Nanobody mutations against a bacterial DUF2442 domain-containing protein

The target was a bacterial DUF2442 domain-containing protein: MKLQRFQNTGFTFSLLFADGKTILADLQPLIGAHISEQDLASARIDPDWGCLEFCNGAVDIDPVTLYRYAANRNEAYPPIHR

The binder began as this nanobody, numbered sequentially along its chain: EVQLVESGGGLVQPGGSLRLSCAASGFTDSHYVIAWFRQAPGKEREGVSGIDTDTNIRYYADSVKGRFTISSDNAKNTVYLQMNSLRPEDTAVYYCARLRGPITSTLGVSDVEYWGKGTLVTVSS

Predicted complex (target, then binder):
Amino acid sequence: MKLQRFQNTGFTFSLLFADGKTILADLQPLIGAHISEQDLASARIDPDWGCLEFCNGAVDIDPVTLYRYAANRNEAYPPIHR
Amino acid sequence: EVQLVESGGGLVQPGGSLRLSCAASGFTDSHYVIAWFRQAPGKEREGVSGIDTDTNIRYYADSVKGRFTISSDNAKNTVYLQMNSLRPEDTAVYYCARLRGPITSTLGVSDVEYWGKGTLVTVSS
Repeated sequence: MKLQRFQNTGFTFSLLFADGKTILADLQPLIGAHISEQDLASARIDPDWGCLEFCNGAVDIDPVTLYRYAANRNEAYPPIHR
Repeated sequence: EVQLVESGGGLVQPGGSLRLSCAASGFTDSHYVIAWFRQAPGKEREGVSGIDTDTNIRYYADSVKGRFTISSDNAKNTVYLQMNSLRPEDTAVYYCARLRGPITSTLGVSDVEYWGKGTLVTVSS
């Protein structure tokens, strides 16, 4: 599952995946401990792997993990924590 | 009690590949952050790659991005570093480490809570 396009306002992302689905998700519970609000401007897609990455590729998230997280935000799942 | 055991080091020619393993034991937490560091002769220990075993959020140093891939097999409590397109500059002792905190855009020795003993990787003709 690859990420094809995205748009974001802060931690709120609109995510288009290779299956044609667009999912609107708050990514703060997933990435907020890893990525500062300032770093969000560095968001991009790695063209080879289709992963969401930040900080010139230094930090990335697996697209299957991203898809699963975004789809589950419409269900009553607990947030990821430490 | 907490142990990190590296394996898979060895001698390889330039352009070759090698896969390092880090077997973790003695952890009480179900989620943890593992990273690889390396130290070349005469150099300071530097961060190479890291992974959050719960979220699969990953870190790569610029010098290895695109050549090295980190992954986790949580059923085996093992983290792997696949090293492709190896260069002589990759010659170092590679250390597995557990981090105190989350993956961020930097990876330094001050982030480390526990160190493994290291495994030697030599890239030479």

All structures and changes in binding were computed predictions, and none was checked by measurement.

Trial 1 put phenylalanine in place of His31 in the binder's CDR1. According to the prediction, the variant bound no differently from the starting design. Neither ring made lasting contact with the target, and the starting sequence remained the working design.

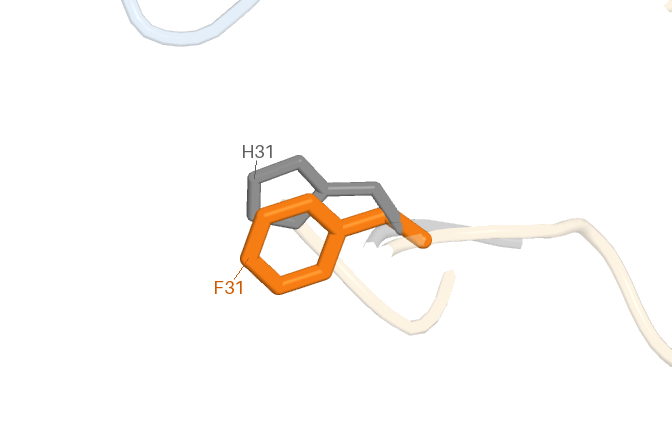
Phenylalanine (orange) in place of His31 (gray), with no target residue (blue in other close-ups) near enough to draw. In every panel, a dashed line is a polar contact in that particular model; the discussion ignores those that don't recur across predictions.

Trial 2 put proline in place of Ser105 in CDR3. The variant was a better predicted binder than the working design. Serine had rested against the target's Cys55, while proline reached Val59 as well, suggesting that its nonpolar ring suited this hydrophobic patch. Pro105 was carried forward.

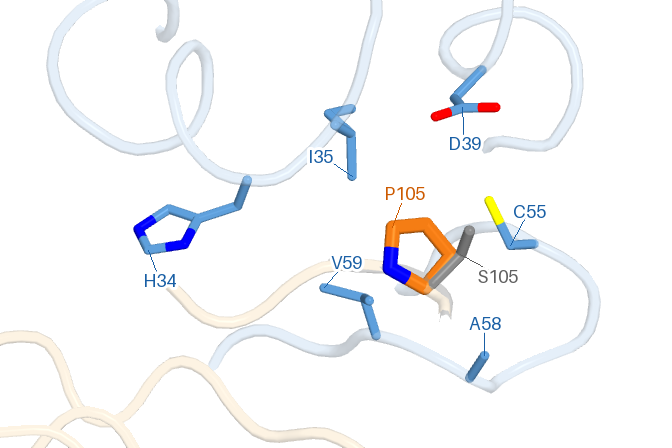
Proline in place of Ser105, with target residues including Cys55 and Val59.

Trial 3 combined glycine in place of Thr55 and glutamine in place of Tyr59, both in CDR2, with valine in place of Ile103 in CDR3. Binding was expected to decrease sharply relative to the working design. Glycine only grazed the target's Leu30, where threonine had packed, and glutamine lay against target Val59 instead of Ala58. Valine kept the backbone hydrogen bond to target His34 but lost contact with Val59. Lost packing may have outweighed new hydrogen bonds elsewhere, and the set was dropped.

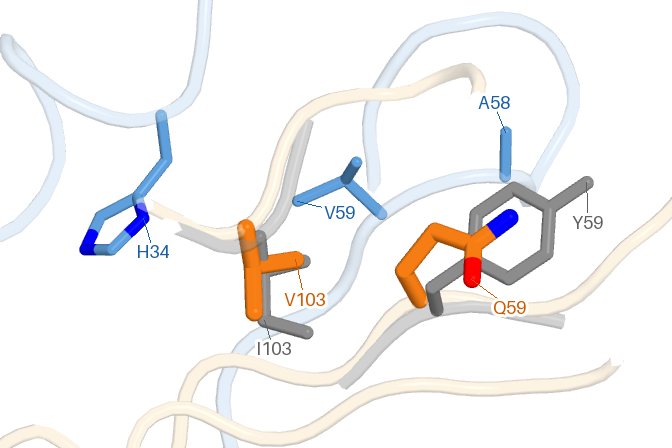
Valine in place of Ile103 and glutamine in place of Tyr59, with target His34, Ala58 and Val59.

Trial 4 put methionine in place of Pro102 in CDR3. The target was predicted to find this variant a looser partner. Methionine kept proline's contact with target Ala33 and added His34, while the binder's Asn56 gained a hydrogen bond to target Thr65. These gains did not explain the result; proline, which stayed, may have helped hold the loop's shape.

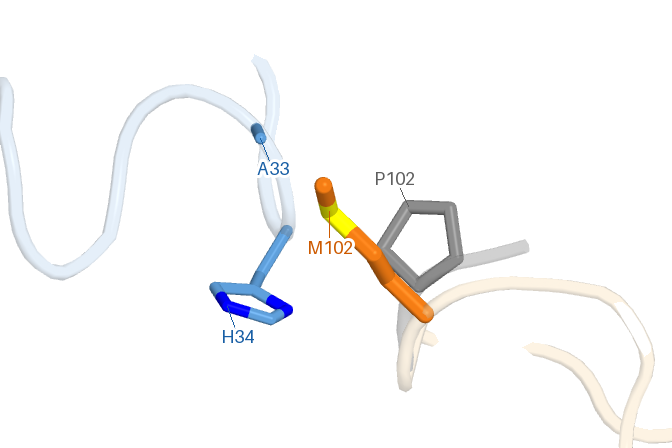
Methionine in place of Pro102, with target Ala33 and His34.

In trial 5, given proline in place of Val109 in CDR3, the variant was expected to equal the working design in binding. Neither residue engaged the target consistently, and valine was retained.

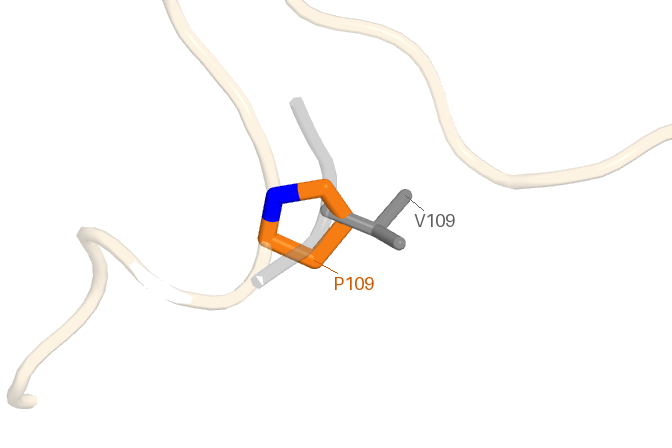
Proline in place of Val109, with no target residue close enough to show.

Trial 6 put leucine in place of both Asn56 and Ile57 in CDR2, and isoleucine in place of Thr104 in CDR3. The mutations severely compromised predicted affinity. Position 56 shifted from target Asp62 to Thr65. Leu57 kept target His34 but exchanged Leu30 and Ile61 for Val59, and Ile104 lost threonine's faint contacts. Packing also disappeared between binder Arg58 and target Asp60, and between binder Pro105 and target Val59. The more hydrophobic set apparently fitted less well and was discarded.

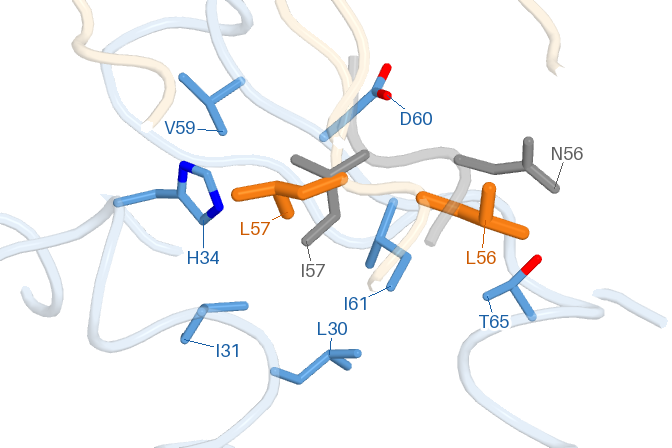
Leucine in place of Asn56 and Ile57, with target residues including Leu30, His34, Ile61 and Thr65.

Trial 7 put glutamate in place of the binder's Pro105. According to the prediction, the variant bound far worse than the working design. Glutamate still touched target Cys55, but lost Val59 and brought a negative charge close to Asp39. Repulsion probably compounded the lost packing, and proline stayed.

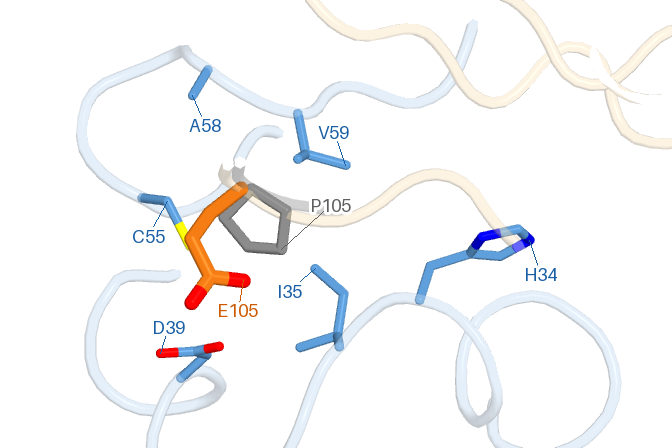
Glutamate in place of Pro105, with target residues including Asp39, Cys55 and Val59.

Trial 8 altered CDR2 with threonine in place of Asn56, tryptophan in place of Arg58 and isoleucine in place of Tyr59. The variant was a much worse predicted binder than the working design and was set aside. The original residues had supplied a salt bridge to target Asp60 and packing against Asp62 and Ala58. Tryptophan could offer no such charge pairing, but the complex was too uncertain to reveal the new contacts.

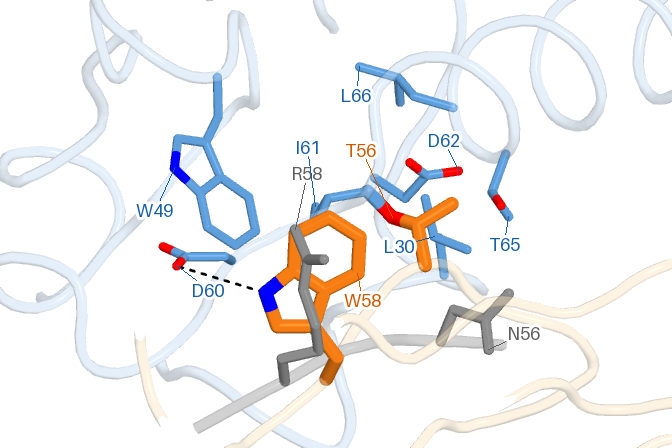
Tryptophan in place of Arg58 and threonine in place of Asn56, with target residues including Asp60 and Asp62.

Trial 9 gave the binder lysine in place of Arg58, valine in place of Tyr59 and leucine in place of Pro102. Binding was expected to fall steeply relative to the working design. The old residues had met target Asp60, Ala58 and Ala33, respectively, whereas the variant could not be placed reliably. Preserving the charge at position 58 was evidently insufficient in this combination, which was not kept.

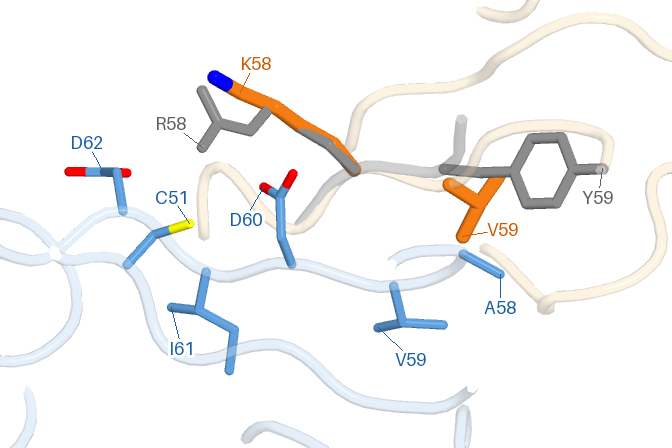
Lysine in place of Arg58 and valine in place of Tyr59, with target residues including Ala58 and Asp60.

Trial 10 put valine in place of Ile57 in CDR2. With this mutation, the target was expected to find the binder a looser partner. Isoleucine had lain against target Leu30, His34 and Ile61, while valine, a carbon shorter, reached only His34. The extra length seemed to fill a largely hydrophobic space, and isoleucine remained.

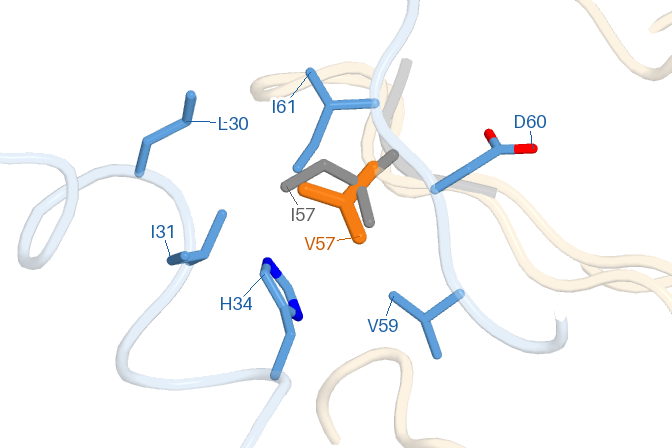
Valine in place of Ile57, with target residues including Leu30, His34 and Ile61.

In trial 11, given leucine in place of Thr104 in CDR3, the variant was expected to match the working design in binding. Threonine had brushed target Ala33, His34 and Val59, whereas leucine settled against His34. The firmer contact brought no apparent benefit, and leucine was not adopted.

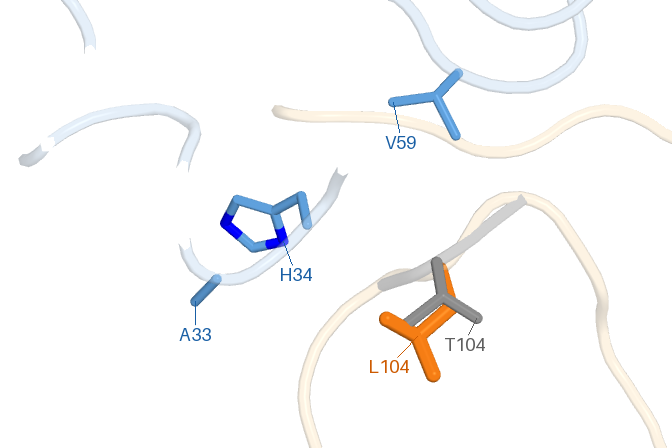
Leucine in place of Thr104, with target Ala33, His34 and Val59.

Trial 12 combined threonine in place of Asp52 and alanine in place of Thr55 in CDR2 with valine in place of Ile103 in CDR3. The mutations greatly compromised computed affinity and were dropped. The original residues had skimmed target His34 and packed against Leu30 and Val59, respectively. No dependable arrangement emerged for the variant, so the cause stayed unclear, although positions 55 and 103 had also shrunk in trial 3.

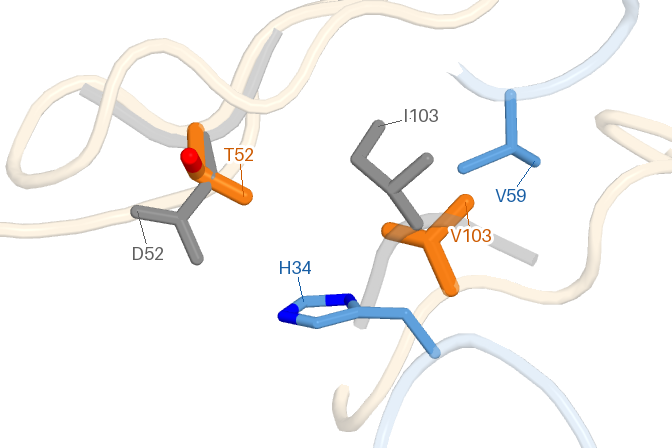
Valine in place of Ile103 and threonine in place of Asp52, overlaid on the working design's pose, with target His34 and Val59.

Trial 13 put phenylalanine in place of His31, lysine in place of Thr55 and valine in place of Leu107, one in each CDR. According to the prediction, the variant bound better than the working design. Positions 31 and 107 had no stable contact before or after. Lysine kept threonine's packing against target Leu30 and added hydrogen bonds to that residue's backbone, to His34 and, through its own backbone, to Thr65. Nearby, target Asp62 gained a backbone hydrogen bond with binder Asn56, plus packing and a salt bridge with binder Arg58. Lysine's long chain and terminal amine plausibly helped seat CDR2, but no variant isolated its effect. All three mutations were carried forward.

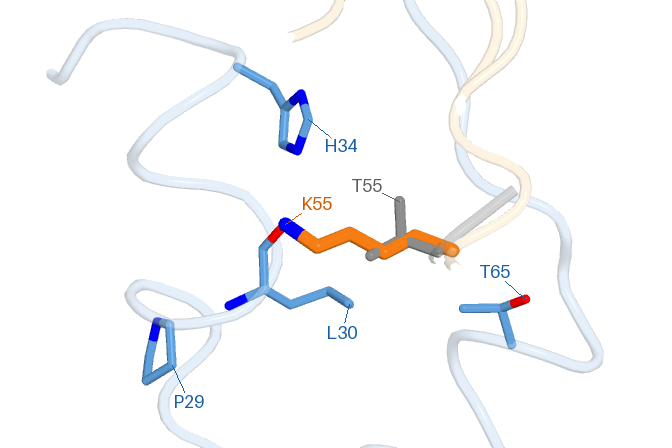
Lysine in place of Thr55, with target Pro29, Leu30, His34 and Thr65.

Trial 14 put lysine in place of Ser30 and threonine in place of Val33 in CDR1, and alanine in place of Val112 in CDR3. The variant was predicted to be about as good a binder as the working design. These positions formed no persistent target contact in either version, and the mutations were left out.

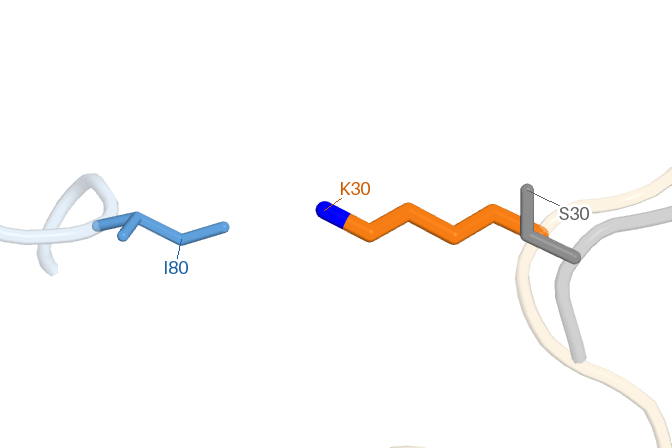
Lysine in place of Ser30, with target Ile80.

Trial 15 gave the binder tyrosine in place of Arg58, serine in place of Thr104 and alanine in place of Pro105. Binding was expected to drop far below that of the working design. Tyrosine preserved the packing and backbone pairing and hydrogen-bonded to target Asp62, but forfeited the salt bridges to Asp60 and Asp62. Serine, like threonine, made only glancing contact, and alanine lost target Val59. The binder's Lys55 also lost its hydrogen bonds to target Leu30 and His34. Any of these losses could have contributed, and the set was rejected.

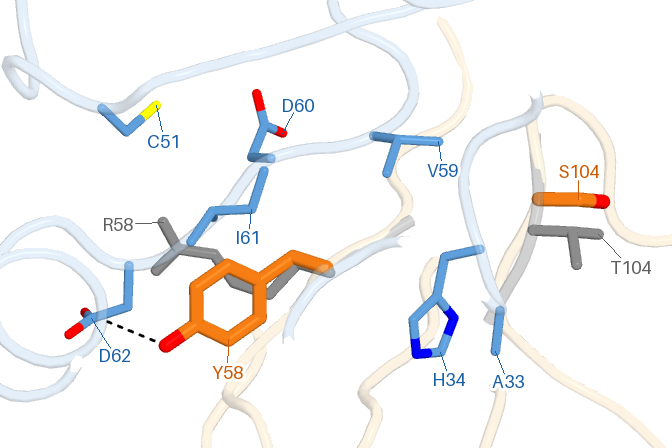
Tyrosine in place of Arg58 and serine in place of Thr104, with target residues including His34, Asp60 and Asp62.

Trial 16 put threonine in place of Val33 alone in CDR1. The target was predicted to find the binder an essentially unchanged partner. Neither of these similarly shaped side chains held a contact with it, and valine stayed.

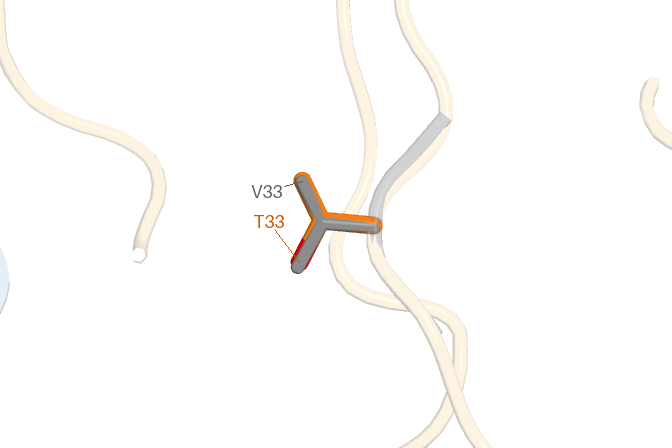
Threonine in place of Val33, with no target residue near enough to appear.

In trial 17, given glycine in place of Asn56 in CDR2, the variant was expected to fall far short of the working design in binding. Asparagine had packed against target Asp62 and paired with its backbone, while glycine only skirted that region. The neighbouring binder Lys55 lost its hydrogen bonds to target Leu30, His34 and Thr65, suggesting that glycine's flexibility unsettled the loop. Asparagine was retained.

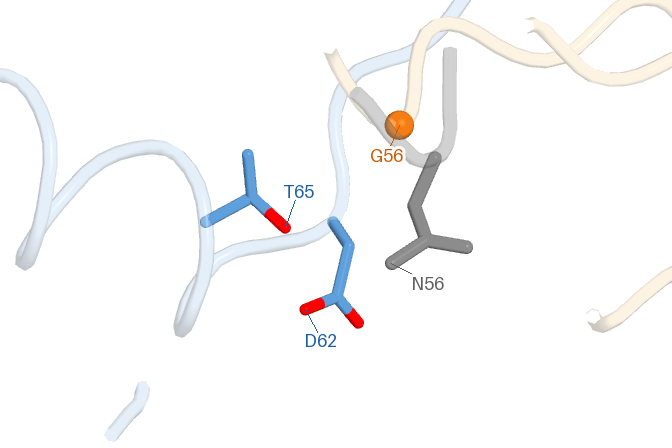
Glycine in place of Asn56, with target Asp62 and Thr65.

The best design came from trial 13, carried Phe31, Lys55, Pro105 and Val107, and was predicted to bind far better than the start, with a confidently modelled interface: EVQLVESGGGLVQPGGSLRLSCAASGFTDSFYVIAWFRQAPGKEREGVSGIDTDKNIRYYADSVKGRFTISSDNAKNTVYLQMNSLRPEDTAVYYCARLRGPITPTVGVSDVEYWGKGTLVTVSS

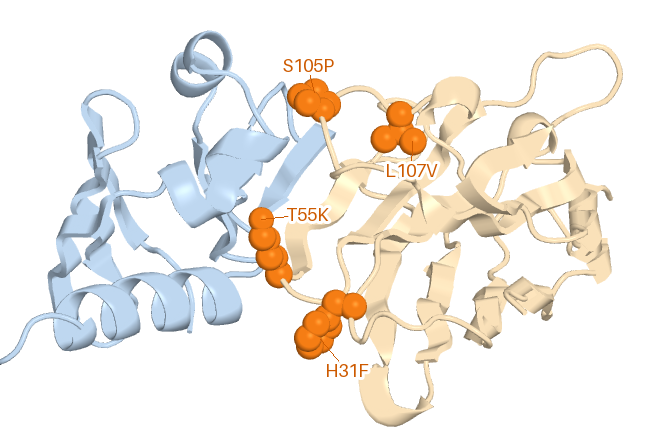
The final complex, with the target pale blue, the binder pale orange and side chains differing from the start as orange spheres.

The predictions favored a binder whose CDR2 and adjoining framework ran along the target's Ala58 to Asp62, pairing backbones through binder Asn56, Arg58 and Tyr60. Positive charge suited this acidic surface: binder Arg58 met target Asp60 and Asp62, and the untested framework Lys65 met target Glu53 and Asp60. Around target Leu30, His34 and Ile61, the preferred design offered a long hydrogen-bond donor at 55 and isoleucine at 57. In CDR3, the predictions favored compact, rigid prolines at 102, against target Ala33, and at 105, against target Cys55 and Val59. Binder Tyr59 and Ile103 also looked worth keeping, though they were changed only in combinations.

The predictions disfavored negative charge near target Asp39, glycine at binder position 56, a shorter side chain at 57 and every combination that replaced Arg58. Mutations at binder positions 30, 31, 33, 109 and 112, or leucine at 104, made little computed difference.